Researcher: A histidine flanked by leucines and arginines marks this site on DR_A0161, an uncharacterized protein from Deinococcus radiodurans.

The target is: MSAGSLGGRSRLDEQLERMTADFLSMQDTLAGQLRALQAAFAQGDTSVREEVERLDRDIDAANARIEGEALHLLARQSPVAHDLKLTLLILQSTPDLERAGDYAKHVARRLSALRAGTAGHPSEFAQALALLLQMATTLRAASSPMNAALAHEVRALDDQVDALYDRAVEQVLAGRPDAALADTLEASHAWRAAERLGDHLVNVAQRTERLLARPAPSDAPA

The starting minibinder is: GLSKEQKKRKKIVDEVLALLVQFAKEYLEDGQPVDPEEFVLYHLEDLPVGSLTDDEIQELIDRAAKEVEKLKKELQ

The predicted pose of the binder on its target:
Amino acid sequence: MSAGSLGGRSRLDEQLERMTADFLSMQDTLAGQLRALQAAFAQGDTSVREEVERLDRDIDAANARIEGEALHLLARQSPVAHDLKLTLLILQSTPDLERAGDYAKHVARRLSALRAGTAGHPSEFAQALALLLQMATTLRAASSPMNAALAHEVRALDDQVDALYDRAVEQVLAGRPDAALADTLEASHAWRAAERLGDHLVNVAQRTERLLARPAPSDAPA
Amino acid sequence: GLSKEQKKRKKIVDEVLALLVQFAKEYLEDGQPVDPEEFVLYHLEDLPVGSLTDDEIQELIDRAAKEVEKLKKELQ
Repeated sequence: MSAGSLGGRSRLDEQLERMTADFLSMQDTLAGQLRALQAAFAQGDTSVREEVERLDRDIDAANARIEGEALHLLARQSPVAHDLKLTLLILQSTPDLERAGDYAKHVARRLSALRAGTAGHPSEFAQALALLLQMATTLRAASSPMNAALAHEVRALDDQVDALYDRAVEQVLAGRPDAALADTLEASHAWRAAERLGDHLVNVAQRTERLLARPAPSDAPA
Repeated sequence: GLSKEQKKRKKIVDEVLALLVQFAKEYLEDGQPVDPEEFVLYHLEDLPVGSLTDDEIQELIDRAAKEVEKLKKELQ
């Protein structure tokens, strides 16, 4: 290759590095949201909403940068093989991370309801927050370098979040019909947000596993 | 003239509606679609059986549909 084509290849590497750094930054920011929620819930501090919402704006900004970076990379650099698969994984995963940040905001708005009432199941919810934080940090570790075993662990952790959610709902359904419905509904909304947050982390983990899975040989062997 | 019991039920339904509209606003601000009937039923699934009558649930669906329409216009 002539010296004239070297700049294009170096530019591809630089753009992939920036896009990957922004992707990892979204995950670090989401873990930051969950860490803030966990600490605030443990201390009975209900003032965390502004911090979680600010961090969500950081996630949104990173998503916008990644969309611009990916469009430019795909249109101008023609990535192939692993570079293309990585670009697509990141593009497909940023909406999940953005949605997870939205659900963190929903939880932040309802910490008082979750902590104060028996409908919130505060001991179980504290455990759910700890598991969600562990999922986010495990996913982060699975993303650079990409690691299928760590990505698989994210799914196992989500099974525990799902089990906590199912038990919390089951206990509410066994309660009295004339209980404080507004409190129950607000707590249920926050539990659903937590469960949905975990689902979005699983989506990213599953894409990481699929990226690392080798394509099967032809299904019509000779 | 509502009875004491009728005023209590109206207050419960009004409080539930206010929360459902607040939840819908959050979803719409996130850019998530909201179908009022599916949204109401989805959020009421976790309430104890018998907490709301069928008529009260239908009232919530009907009133939420009107409020969601207003929210979509405001957020355009």

How should I read the comparisons?

Modeller: The structures are computed, so every effect on binding is a prediction rather than a measurement. Residues numbered up to 76 here are the binder's, and higher numbers are the target's.

Researcher: What does Leu19→Val/His43→Glu do? Leu19, in the first helix, touches Ala182 and Leu185; His43, in the second, hydrogen-bonds to His189.

Modeller: It is expected to help, and becomes the parent sequence. Val19 adds contact with Glu186, while Glu43 keeps the hydrogen bond and forms a salt bridge with Arg192. Better fit and complementary charge may both contribute.

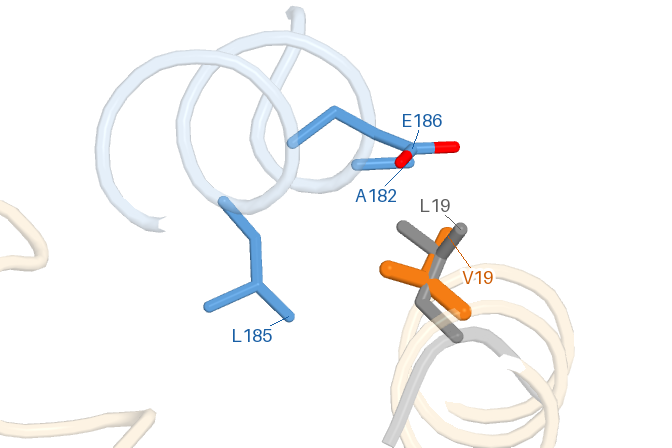
Leu19→Val beside Ala182, Leu185 and Glu186, with the old side chain gray, the new orange and target residues blue. Each close-up shows one of several predicted models, with close polar atoms joined by dashes; the description keeps to bonds found in a majority of the models.

Researcher: And Ile12→Leu/Tyr42→Phe? Ile12 meets Leu181, and Tyr42 lies against Arg192 and Arg196, hydrogen-bonding to both.

Modeller: Predicted affinity is about the same, so the parent sequence stays. Both replacements preserve the packing, which may matter more than the hydrogen bonds lost.

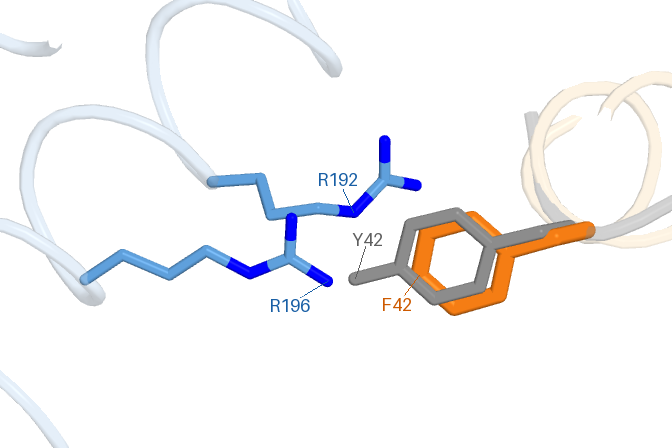
Tyr42→Phe beside Arg192 and Arg196.

Researcher: What about Asp30→Tyr/Ser51→Val? Asp30 pairs with Lys105 and hydrogen-bonds to His106, though close to negatively charged Asp102. Ser51, in a loop, touches Pro177 and Leu181.

Modeller: This variant is a poorer predicted binder. Tyr30 rests against those neighbours without the salt bridge or the bond to His106, and Val51 loses Pro177. The missing charge is a plausible cause, but either edit could be responsible.

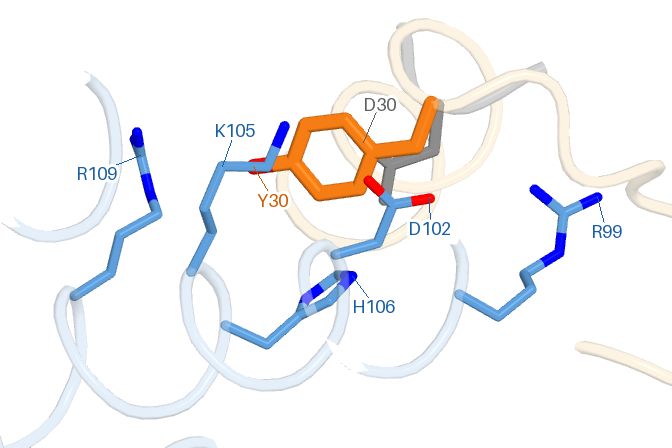
Asp30→Tyr among Arg99, Asp102, Lys105 and His106.

Researcher: Val19 touches Ala182, Leu185 and Glu186. What happens with Val19→Leu alone?

Modeller: Predicted affinity is lower, so valine stays. Leucine reaches the same residues, but the binder's Phe23, Tyr27 and Leu44 each lose a contact as others form. The shorter valine probably lets the helices seat better.

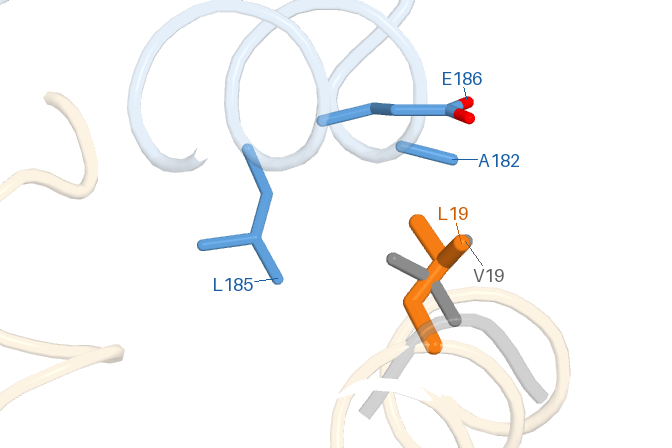
Val19→Leu against Ala182, Leu185 and Glu186.

Researcher: Ala64, in the third helix, has no lasting contact with the target. Does Ala64→Leu matter?

Modeller: Predicted binding is essentially unchanged, and the edit is left behind. Leucine also sits away from the interface, which likely explains it.

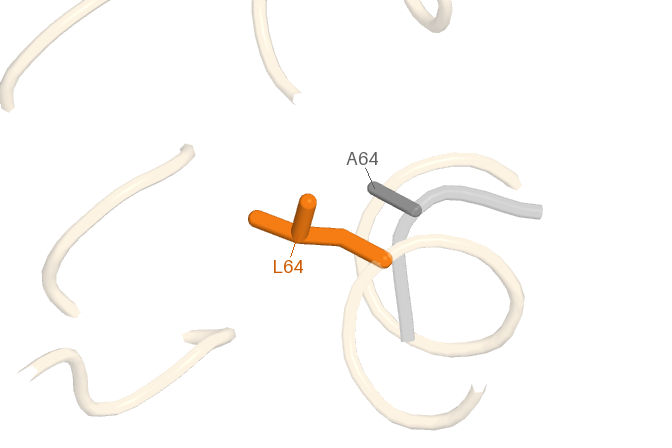
Ala64→Leu, with no target residue near enough to draw.

Researcher: How does Leu20→Val/Asp30→Trp fare? Leu20 leans on Leu185, and Asp30 engages Arg99, Lys105 and His106.

Modeller: It is far less likely to bind, by the model. The binder finds no reliable placement, so its new contacts cannot be trusted. Shortening a hydrophobic contact and replacing a charge with a bulky ring could each do harm.

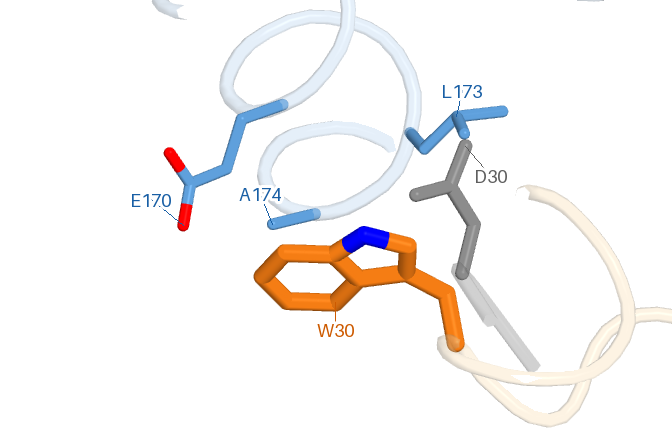
Asp30→Trp near Glu170, Leu173 and Ala174, with the old binder overlaid on the new placement.

Researcher: Consider Phe23→Thr/Glu43→Tyr. Phe23 spans Arg110, Leu185, Glu186 and His189, while Glu43 links His189 and Arg192.

Modeller: That is expected to hurt greatly. The binder shifts: Thr23 touches His189 and hydrogen-bonds to Arg110, and Tyr43 meets Leu185 instead of its former partners. Reduced hydrophobic cover at 23 or added bulk at 43 may unseat it.

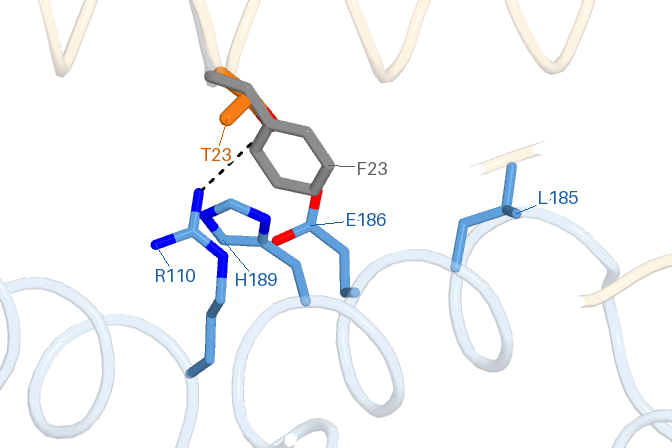
Phe23→Thr among Arg110, Leu185, Glu186 and His189.

Researcher: What about Tyr42→Phe by itself, against Arg192 and Arg196?

Modeller: Predicted affinity holds level, and tyrosine stays. Phenylalanine contacts both arginines without hydrogen bonds, suggesting that the hydroxyl adds little.

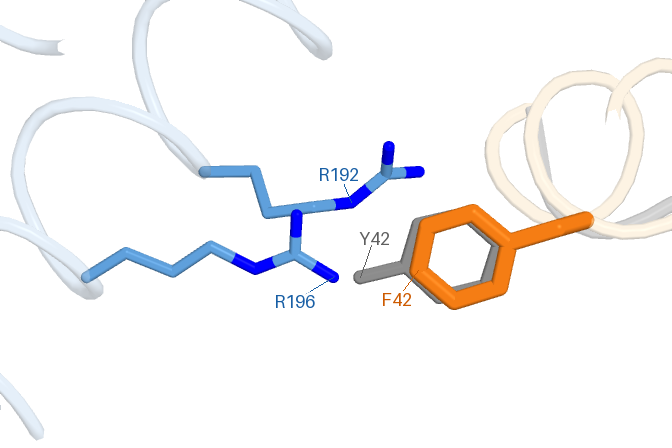
Tyr42→Phe next to Arg192 and Arg196.

Researcher: And Asp46→Gly? This second-helix aspartate hydrogen-bonds to Tyr165, touches Val169 and pairs with Arg192.

Modeller: Predicted affinity is slightly higher, and Gly46 joins the parent sequence. It only grazes Val172, Thr184, Ser188 and Arg192, so contacts do not explain the gain. Perhaps stripping water from the aspartate costs more than its bonds repay.

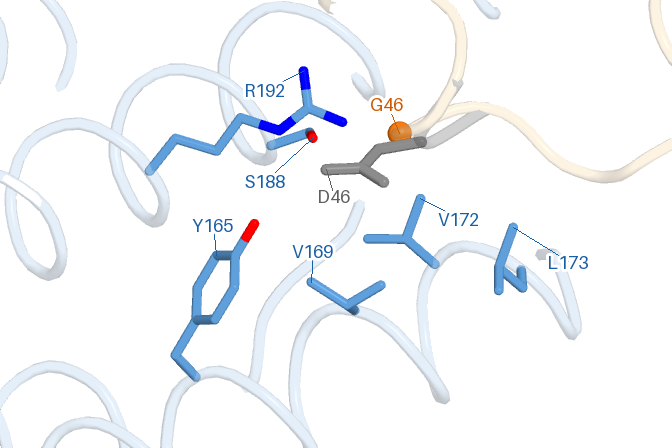
Asp46→Gly near Tyr165, Val169, Ser188 and Arg192.

Researcher: What does Phe23→Ile/Tyr27→Glu do? Phe23 covers the patch around His189, and Tyr27, a helical turn along, touches His106 and His189.

Modeller: It gives a better predicted binder, and both edits carry forward. Ile23 keeps only His189, while Glu27 retains His106 and forms a salt bridge with Arg99, as Asp30 now does too. Charge pairing may drive the gain, though neither edit is isolated.

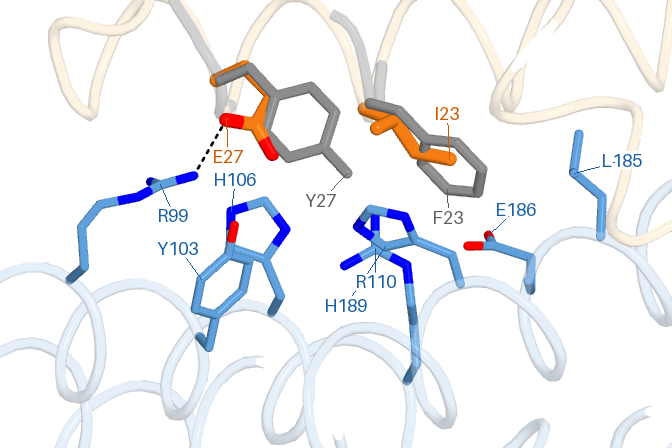
Phe23→Ile/Tyr27→Glu with Arg99, His106, Arg110 and His189.

Researcher: How about Tyr42→Asp, where the ring lies along Arg192 and hydrogen-bonds to Arg196?

Modeller: It is about as likely to bind, by the model, and is not kept. Asp42 retains just a backbone hydrogen bond with Arg192, so the ring seems dispensable.

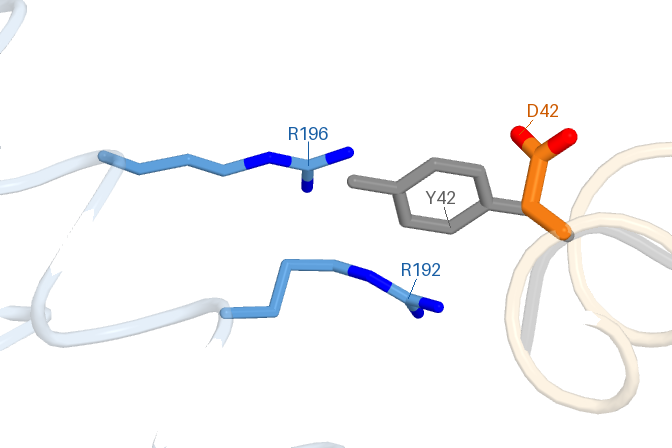
Tyr42→Asp beside Arg192 and Arg196.

Researcher: And Glu43→Gln/Val49→Arg? Glu43 bonds to His189 and Arg192; Val49, in the loop, has no regular partner.

Modeller: Predicted affinity hardly moves, leaving the parent sequence in place. Gln43 only brushes Leu185, His189 and Arg192, and Arg49 skims Leu173 and Pro177. The salt bridge at 43 appears optional, unless the other edit compensates.

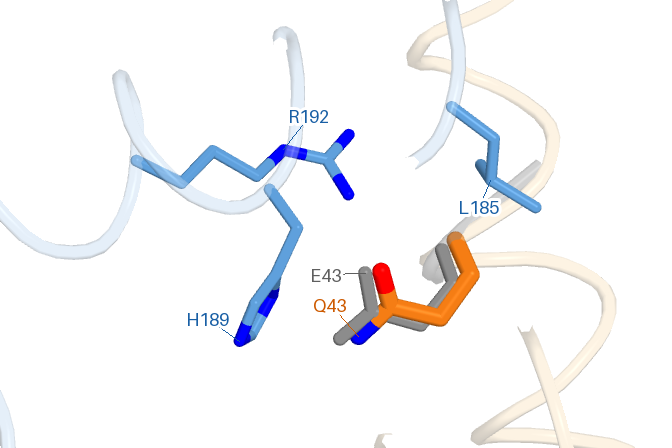
Glu43→Gln near Leu185, His189 and Arg192.

Researcher: What happens with Gly46→Val/Pro48→Lys? Gly46 scarcely reaches the target, and the loop's Pro48 sits against Leu173 and Gly175.

Modeller: The pair is expected to hurt. Val46 gains Val169 and Ser188, but Lys48 makes only glancing contact, and Glu27 loses its bridge to Arg99. Proline's rigidity may hold the loop in place, although valine could share the blame.

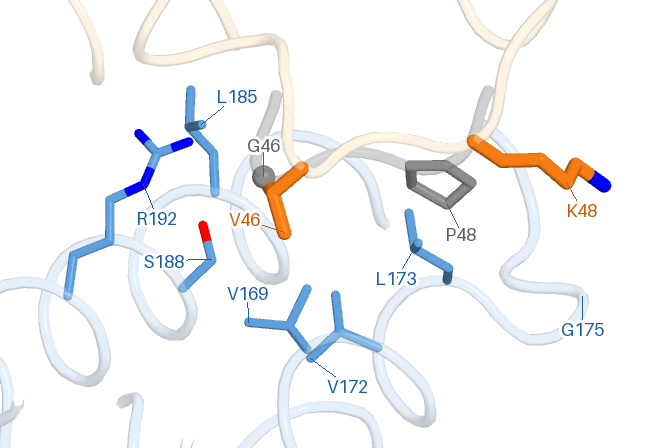
Gly46→Val/Pro48→Lys by Val169, Leu173, Gly175 and Ser188.

Researcher: What of Glu43→Trp, replacing the link to His189 and Arg192?

Modeller: Predicted affinity is much lower. Tryptophan lies against both without the polar bonds, and the Glu26–His106 and Glu27–Arg99 bonds also disappear. Since the glutamine variant is tolerated, bulk is a likelier cause than lost charge.

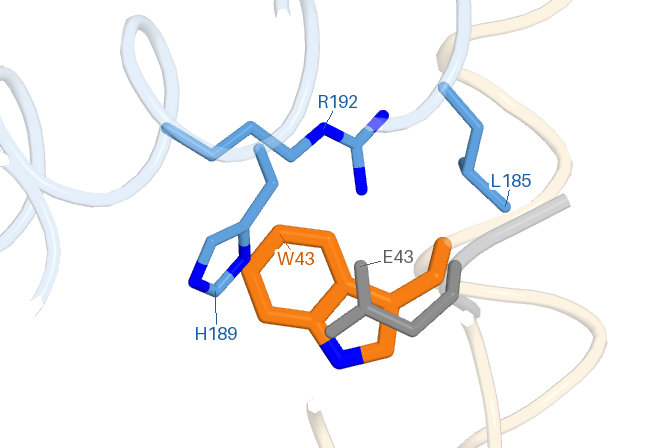
Glu43→Trp beside Leu185, His189 and Arg192.

Researcher: Take Val19→His/Leu52→Tyr. Val19 sits among Ala182, Leu185 and Glu186, and the loop's Leu52 touches Leu181.

Modeller: This is a far poorer predicted binder. His19 contacts Leu185 and His189, Tyr52 has no stable partner, and the binder's Val16 and Leu20 lose their leucine contacts. Larger, more polar rings probably fit this hydrophobic patch badly.

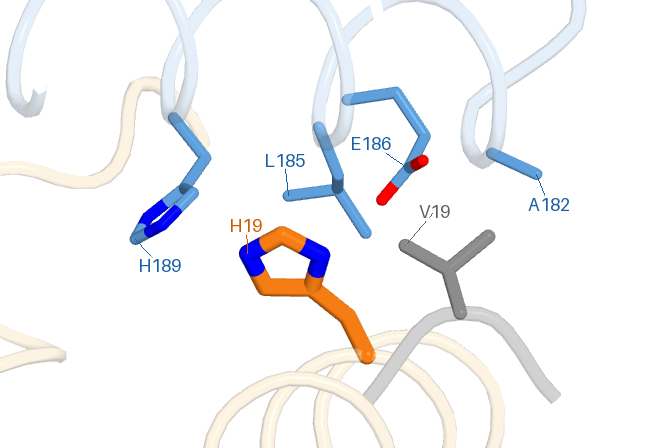
Val19→His among Ala182, Leu185, Glu186 and His189.

Researcher: And Ile23→Phe/Glu43→Asn? Both old residues contact His189, and Glu43 also pairs with Arg192.

Modeller: Little change in binding is expected, and neither edit is kept. Phe23 regains Arg110, Leu185 and Glu186, while Asn43 hardly reaches the target. The edits may each be neutral, or may cancel.

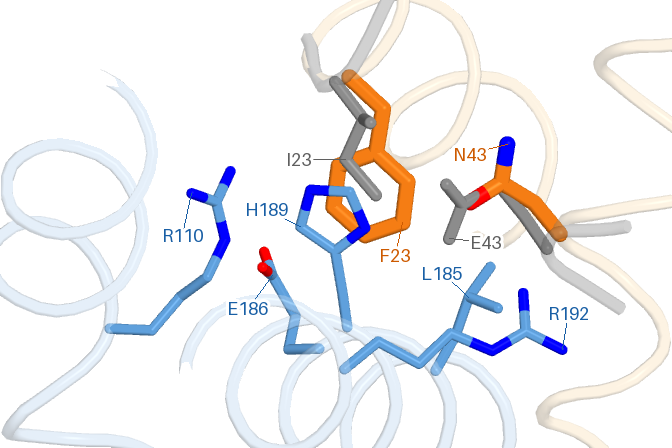
Ile23→Phe/Glu43→Asn with Arg110, Leu185, His189 and Arg192.

Researcher: How does Gln22→Asp/Ile23→Tyr compare? Gln22 just brushes Arg110, and Ile23 rests on His189.

Modeller: It is much less likely to bind, by the model. Asp22 forms salt bridges with Arg109 and Arg110, and Tyr23 hydrogen-bonds to Glu186, so the new contacts do not explain the drop. Accommodating them may strain the first helix, since Val19 loses Ala182 and Glu27 loses His106.

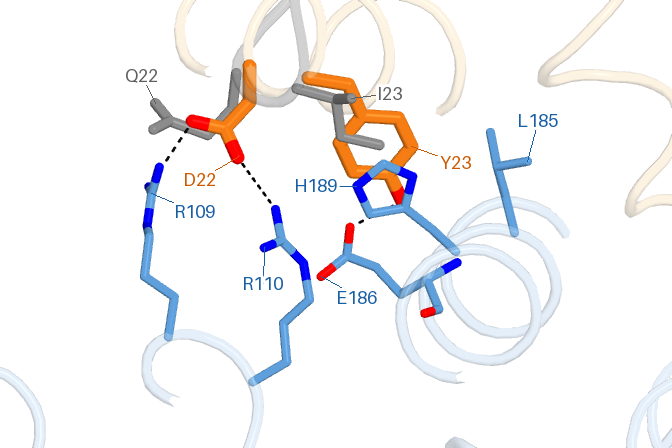
Gln22→Asp/Ile23→Tyr near Arg109, Arg110, Glu186 and His189.

Researcher: Which sequence ranks highest overall?

Modeller: The one carrying Leu19→Val/Phe23→Ile/Tyr27→Glu/His43→Glu/Asp46→Gly. It is a far better predicted binder than the start, with a confidently modelled interface.

Its sequence is: GLSKEQKKRKKIVDEVLAVLVQIAKEELEDGQPVDPEEFVLYELEGLPVGSLTDDEIQELIDRAAKEVEKLKKELQ

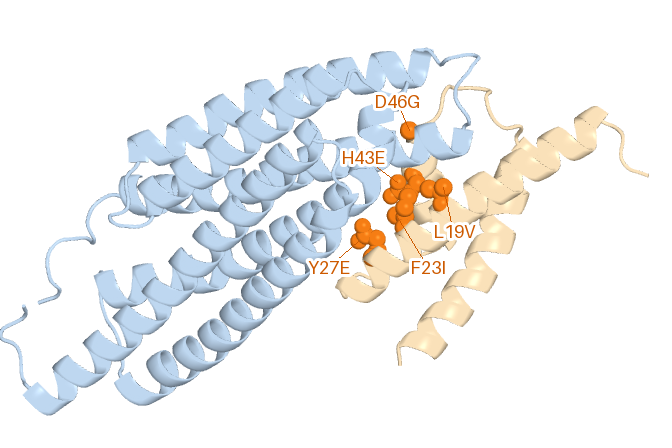
The whole complex, with the target pale blue, the binder pale orange and side chains that differ from the start as orange spheres.

Researcher: What does this target want from a binder?

Modeller: The predictions favor aliphatic side chains over the target's Leu181 and Leu185, supplied by Ile12, Val16, Val19, Leu20, Leu47 and Leu52, with valine preferred to leucine at 19. Isoleucine or phenylalanine at 23 covers His189, and Pro48 fits against Leu173 and Gly175.

They also favor acidic residues facing the basic ones: Glu26 toward Arg109 and Arg110, Glu27 and Asp30 toward the Arg99 and Lys105 patch, and Glu43 and Glu45 toward Arg192. Variants with a neutral amide at 43 are tolerated, position 42 is permissive, and glycine has a slight edge over aspartate at 46.

The clearest thing to avoid is a large ring at 43. Rings at 19, 30 and 52, and threonine or tyrosine at 23, are also suspect, though each appears only alongside another edit. Extra contacts at one position seem to offer little when they disturb the rest of the interface.